The target is a tail assembly chaperone from Anaerofustis.

Target sequence: MLEINGKTYELKYTVGRIRMIEDTLGISLMATMVNANGMLSTSQLCNFIAFGLKENGKDYVDFNEGIKIADELLEKKGYANITTTVIEAIQRDCPFFFQAD

Starting minibinder sequence: SVRPGQRLTAEEKRRLREEPFAAYARELRRINDDHGGDVELFARLHQEAFRALLAAIRAVNDAPDA

Nothing was measured in the laboratory: the structures and all changes in binding are computed predictions.

## Round 1: F42N

The mutation F42N, in the binder's second helix, was predicted to be harmful. The starting design had no reliable placement on the target, and exchanging an aromatic ring for a small polar amide did not supply one. No contact could therefore explain the decline, and the starting design remained the reference, the design to be mutated and compared against.

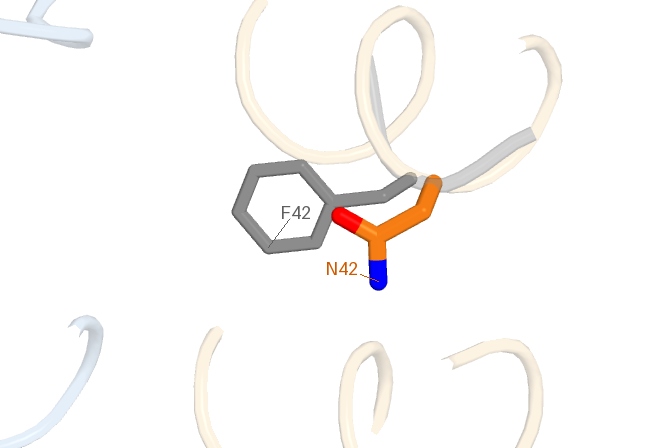
F42N is shown with the old binder laid onto the new pose and no target residue near enough to draw; in close-ups the old side chain is gray, the new one orange and target residues blue. Dashes in these pictures mark polar contacts in a single prediction; only those that persist from model to model count as bonds in the text.

## Round 2: R51I

Predicted binding was weaker with R51I, which replaced a long, charged side chain in the second helix with a branched hydrocarbon. The binder's position was uncertain both before and after, leaving the cause unresolved. The mutation was dropped.

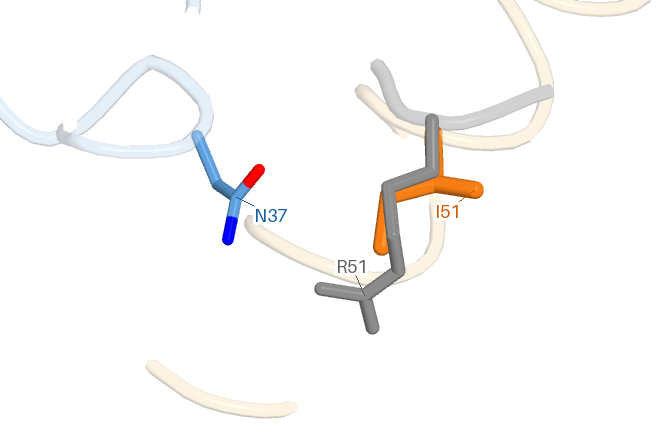
R51I is shown with target Asn37.

## Round 3: L28S

The calculation disfavored L28S, in the first helix, and it was not kept. Serine offers less nonpolar surface than leucine and supports a helix less well. Either could have mattered, but neither design docked reliably enough to tell.

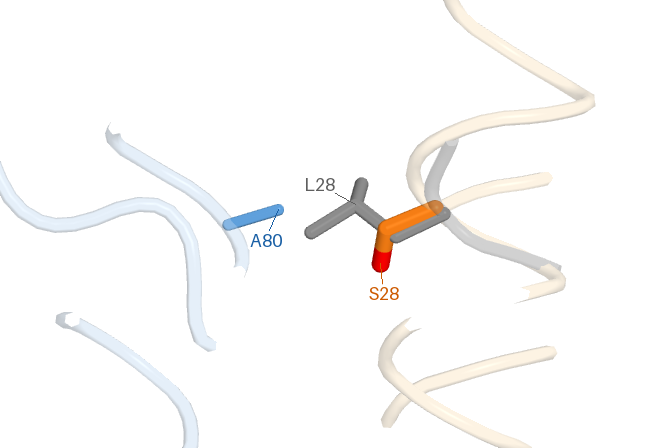
L28S is shown with target Ala80, the old binder laid onto the new pose.

## Round 4: A10H

A10H, near the start of the first helix, was predicted to be harmless. Ala10 had no dependable contacts, and the larger histidine only grazed the target's last residue, Asp101. So marginal a touch apparently added little, and the reference was unchanged.

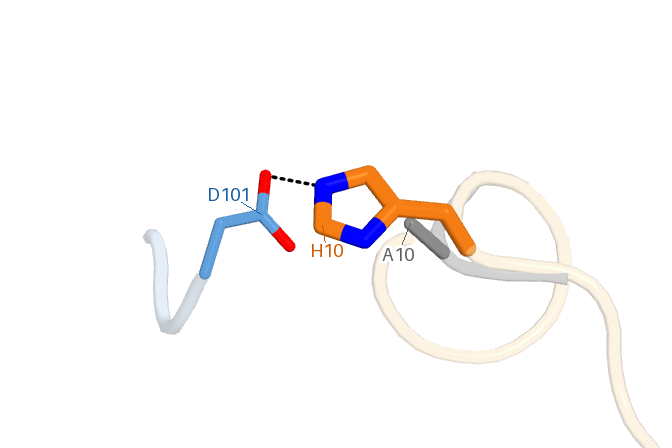
A10H is shown with target Asp101, the old binder laid onto the new pose.

## Round 5: A25V

With A25V, predicted binding became much stronger. The binder, previously without a settled position, now had one in which Val25 of its first helix lay against target Glu88 and Gln91. Both are polar at the tip but have hydrocarbon stems, and valine's extra methyl groups plausibly reached a surface that alanine could not. This design became the reference.

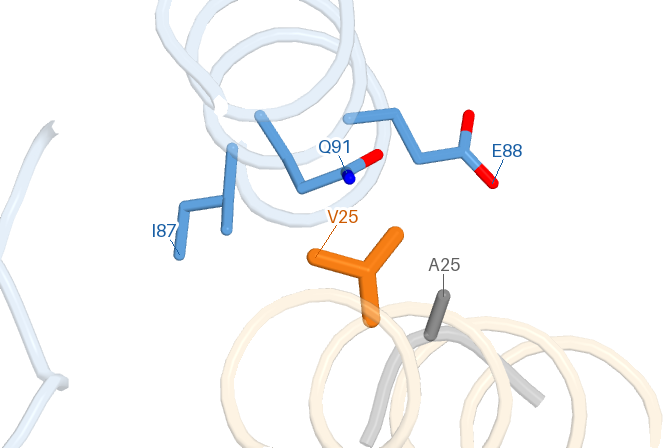
A25V is shown with target Ile87, Glu88 and Gln91.

## Round 6: F42V

F42V left predicted binding about the same. Binder Phe42 had rested on target Tyr79 and Ala80, whereas valine only brushed Ala80. Elsewhere, binder Val25 gained target Ile87, binder Phe21 lost target Phe97, and binder Asn32 shifted its hydrogen bonding from the target's Asn81 backbone to its Ala80 backbone and Thr84. These adjustments may have offset the smaller side chain. Phe42 was retained.

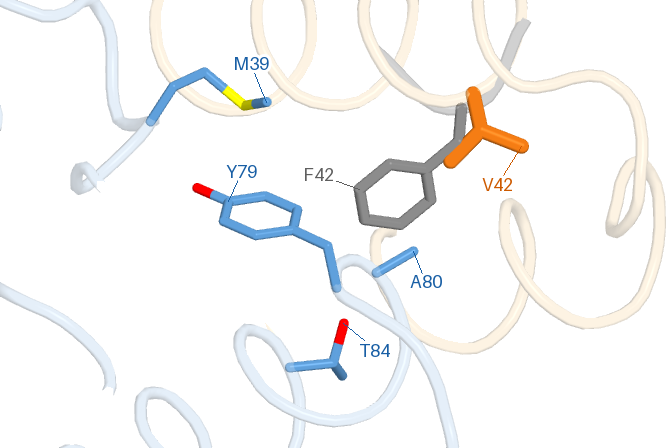
F42V is shown with target Met39, Tyr79, Ala80 and Thr84.

## Round 7: F50Q

The calculation strongly disfavored F50Q. In the reference, Phe50 of the second helix sat among target Met33, Val34, Asn37, Gly38 and Phe98, bridging parts of the chain far apart in sequence. With glutamine the binder could no longer be placed reliably, suggesting that the ring had served as an anchor. The mutation was discarded.

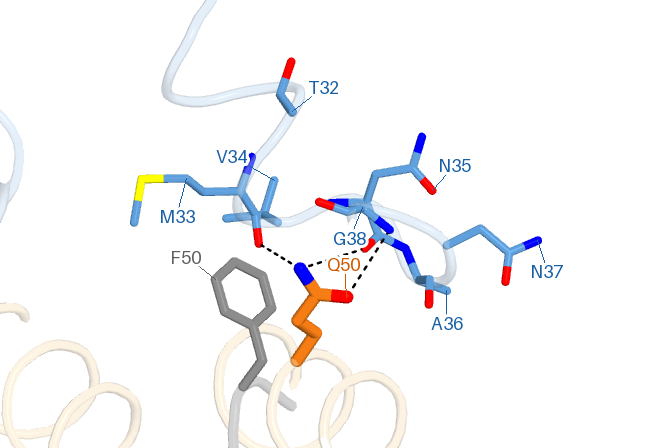
F50Q is shown with the target stretch from Thr32 to Gly38.

## Round 8: F42H

F42H was predicted to be very harmful and was set aside. The contacts of binder Phe42 with target Tyr79 and Ala80 gave way to an uncertain placement of the whole binder. Since valine had been tolerated here, while histidine and the earlier asparagine were disfavored, nonpolar character seemed to matter more than a ring.

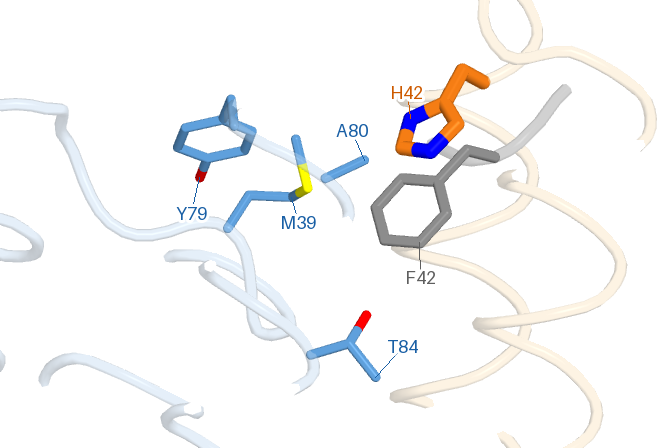
F42H is shown with target Met39, Tyr79, Ala80 and Thr84.

## Round 9: F50I

Predicted binding weakened with F50I, and the reference stood. Isoleucine kept target Met33 and Gly38 but lost Val34, Asn37 and Phe98, while binder His46 and Gln47 lost target Gly38 and Met39, respectively. Binder Arg17 gained a hydrogen bond to the target's Phe98 backbone and binder Tyr24 reached target Met33, but these apparently could not replace the ring's broad coverage.

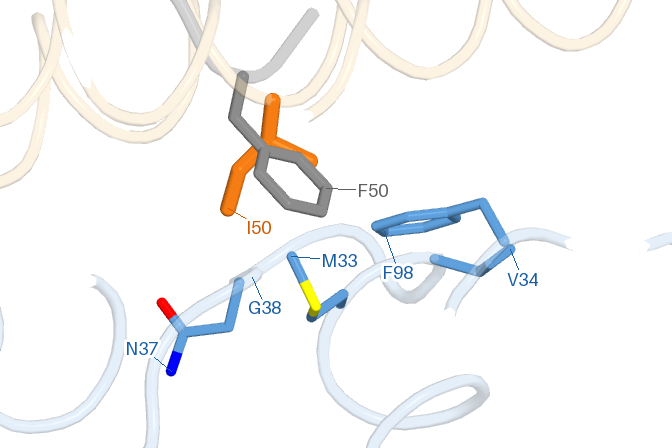
F50I is shown with target Met33, Val34, Asn37, Gly38 and Phe98.

## Round 10: F50S

F50S gave much weaker predicted binding and was not adopted. As with glutamine, the binder's position became uncertain. Serine was probably far too small to span the surface that phenylalanine had covered between target Met33, Val34 and Phe98.

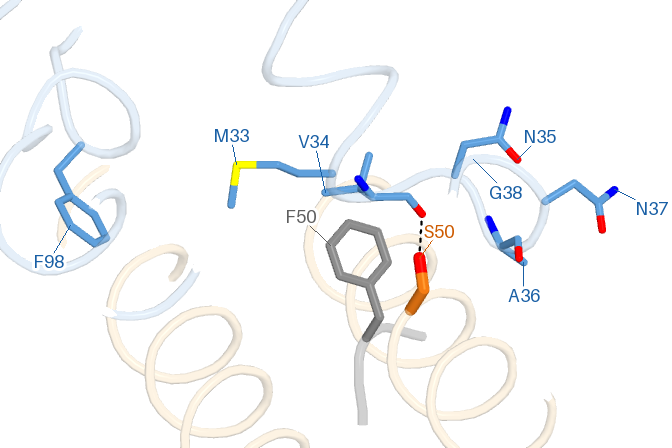
F50S is shown with target Met33 through Gly38 and Phe98.

## Round 11: F50N

The calculation treated F50N as roughly neutral. Asparagine gave up most of the ring's contacts, but stayed against target Asn37 and formed a hydrogen bond to the backbone of target Met33. Binder Tyr24, Arg29 and Asn32 gained packing with target Met33, Glu88 and Asn81, respectively, while binder Ala43 and Gln47 lost target Met39. A well-placed hydrogen bond may have compensated, something polarity alone had not achieved with glutamine or serine. Phe50 stayed in the reference.

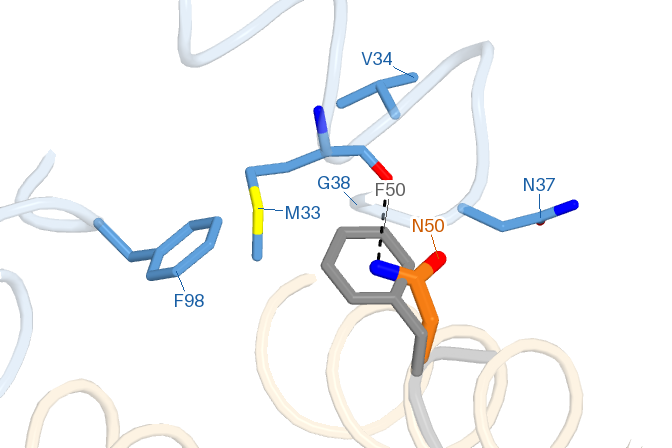
F50N is shown with target Met33, Val34, Asn37, Gly38 and Phe98.

## Round 12: A43Q

A43Q, in the second helix, was predicted to be helpful. Alanine had touched only target Met39, and the longer glutamine kept that contact while extending to Tyr79. Binder Phe42 also gained target Thr83, and binder Asn32 added packing and a hydrogen bond with target Asn81. The benefit probably came from fuller coverage around Tyr79. The new reference carried A25V+A43Q.

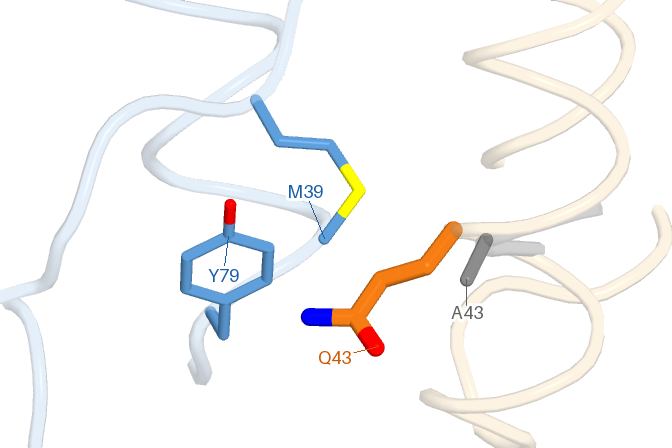
A43Q is shown with target Met39 and Tyr79.

## Round 13: F50L

F50L was heavily disfavored by the calculation and went no further. Leucine held on to target Met33 and Asn37 but not Val34, Gly38 or Phe98. Binder Phe21 also lost target Ile90, and binder Asn32 lost its recent gains with target Asn81. Together with the isoleucine result, this suggested that hydrophobicity was not enough without the reach and flat shape of the ring.

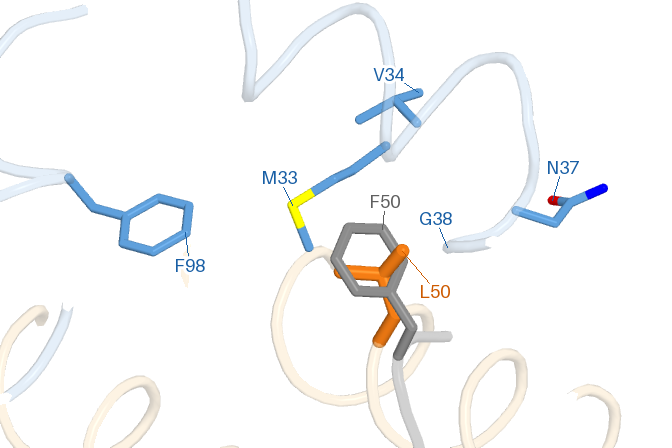
F50L is shown with target Met33, Val34, Asn37, Gly38 and Phe98.

## Round 14: R51H

Predicted binding hardly changed with R51H. Binder Arg51 had leaned against target Asn37, and histidine formed a hydrogen bond to the same residue. One modest interaction seemed to substitute for another, at a position that may prefer polar side chains, given the earlier decline with isoleucine. Arg51 was kept.

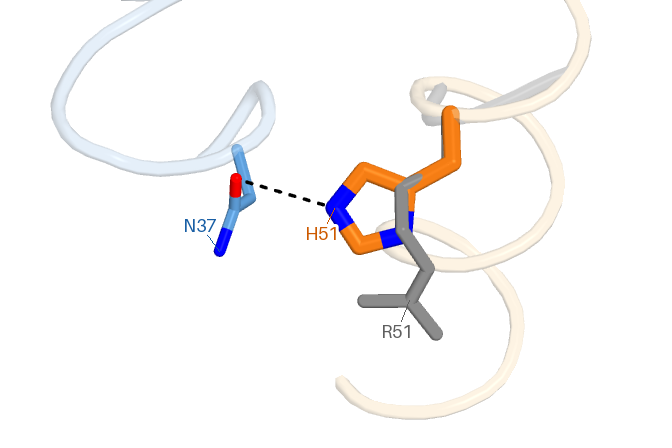
R51H is shown with target Asn37.

## Round 15: E18Q

The calculation favored E18Q, in the first helix. Glutamate had touched target Pro95, and glutamine, similar in size but uncharged, touched Phe96 as well. Binder Val39 gained target Tyr79, although binder Arg17 lost a hydrogen bond to target Gln99 and binder Asn32 lost packing and a hydrogen bond with target Asn81. A neutral amide is presumably easier than a charge to settle against this nonpolar loop. The reference became E18Q+A25V+A43Q.

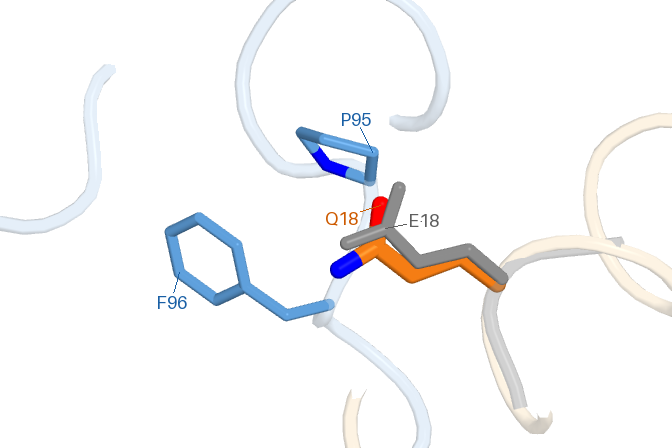
E18Q is shown with target Pro95 and Phe96.

## Round 16: N61L

N61L was predicted to be harmful and was not carried forward. Asn61, late in the second helix, had met target Ala100, but leucine found no lasting partner. A new hydrogen bond from the backbone of binder Arg14 to target Gln99 did not make up the difference. This edge of the interface may be too exposed to reward a hydrophobic side chain.

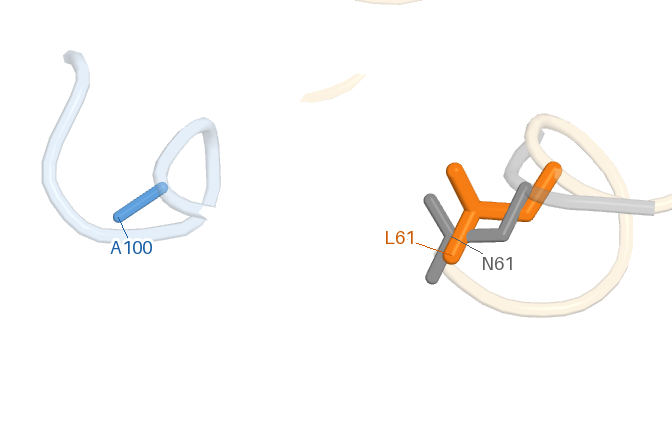
N61L is shown with target Ala100.

## Round 17: F21E

Predicted binding was far weaker with F21E, so the reference stood. Phe21 of the first helix had nestled among target Ile90, Gln91, Pro95, Phe97 and Phe98, whereas glutamate only skimmed Gln91, Pro95, Phe96 and Phe98. Binder Gln18 lost target Pro95, and binder Phe50 lost target Phe98. Replacing the ring with a charge in this largely nonpolar site probably loosened the neighboring contacts too.

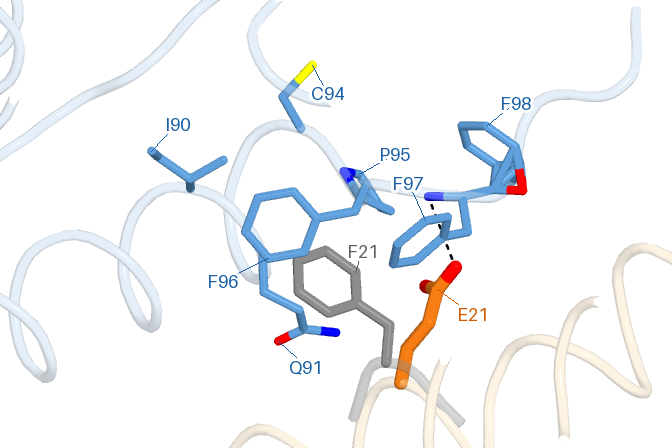
F21E is shown with target Ile90, Gln91 and Cys94 through Phe98.

## Round 18: Y24S

Y24S was strongly disfavored by the calculation and was rejected. Tyr24 of the first helix had covered target Ile87, and with serine the binder had no dependable placement. The size of the effect suggested that the ring did more than its limited contact implied, perhaps also bracing the binder's own helices.

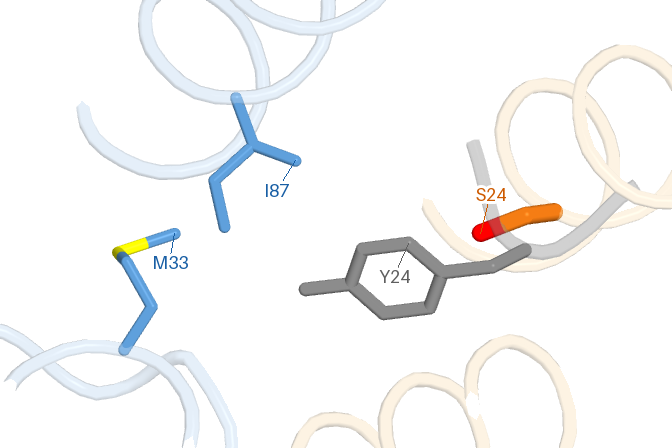
Y24S is shown with target Met33 and Ile87.

## What the target favors

The best design overall carried E18Q+A25V+A43Q. Its predicted binding was much stronger than that of the starting design, and its interface was modelled with confidence.

Final sequence: SVRPGQRLTAEEKRRLRQEPFAAYVRELRRINDDHGGDVELFQRLHQEAFRALLAAIRAVNDAPDA

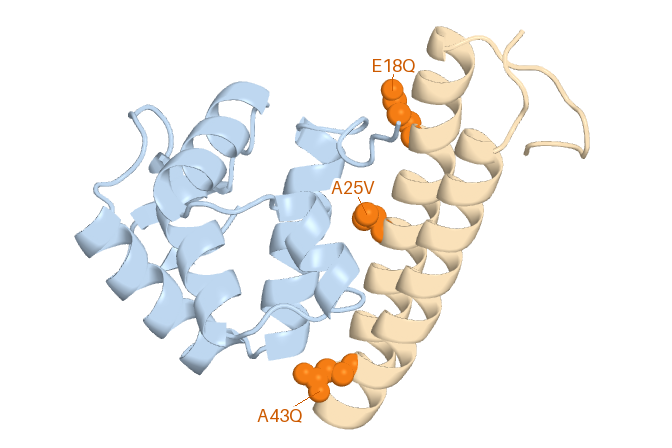
The final complex is shown with the target in pale blue, the binder in pale orange and the side chains that differ from the start as orange spheres.

The predictions favored aromatic rings at binder positions 21, 24 and 50: Phe21 between target Ile90 and the loop from Pro95 to Phe98, Tyr24 over target Ile87, and Phe50 between target Met33, Val34 and Phe98. At position 50 only asparagine, with its hydrogen bond to the target backbone, matched phenylalanine. Position 42, beside target Tyr79 and Ala80, favored a nonpolar side chain but tolerated a smaller one.

Around these anchors, the calculation preferred valine at binder position 25, against target Glu88 and Gln91, and glutamine at positions 18 and 43, reaching target Phe96 and Tyr79. In the final model, binder Leu28 lay on target Thr84 and Ile87, binder Arg29 formed a salt bridge with target Glu88, and binder Asn32 formed a hydrogen bond to the target's Asn81 backbone, although the last two were never mutated.

The predictions argued against a negative charge at binder position 18 or 21, serine at 24, 28 or 50, glutamine or aliphatic substitutes at 50, polar residues at 42, and hydrophobic replacements at 51 and 61.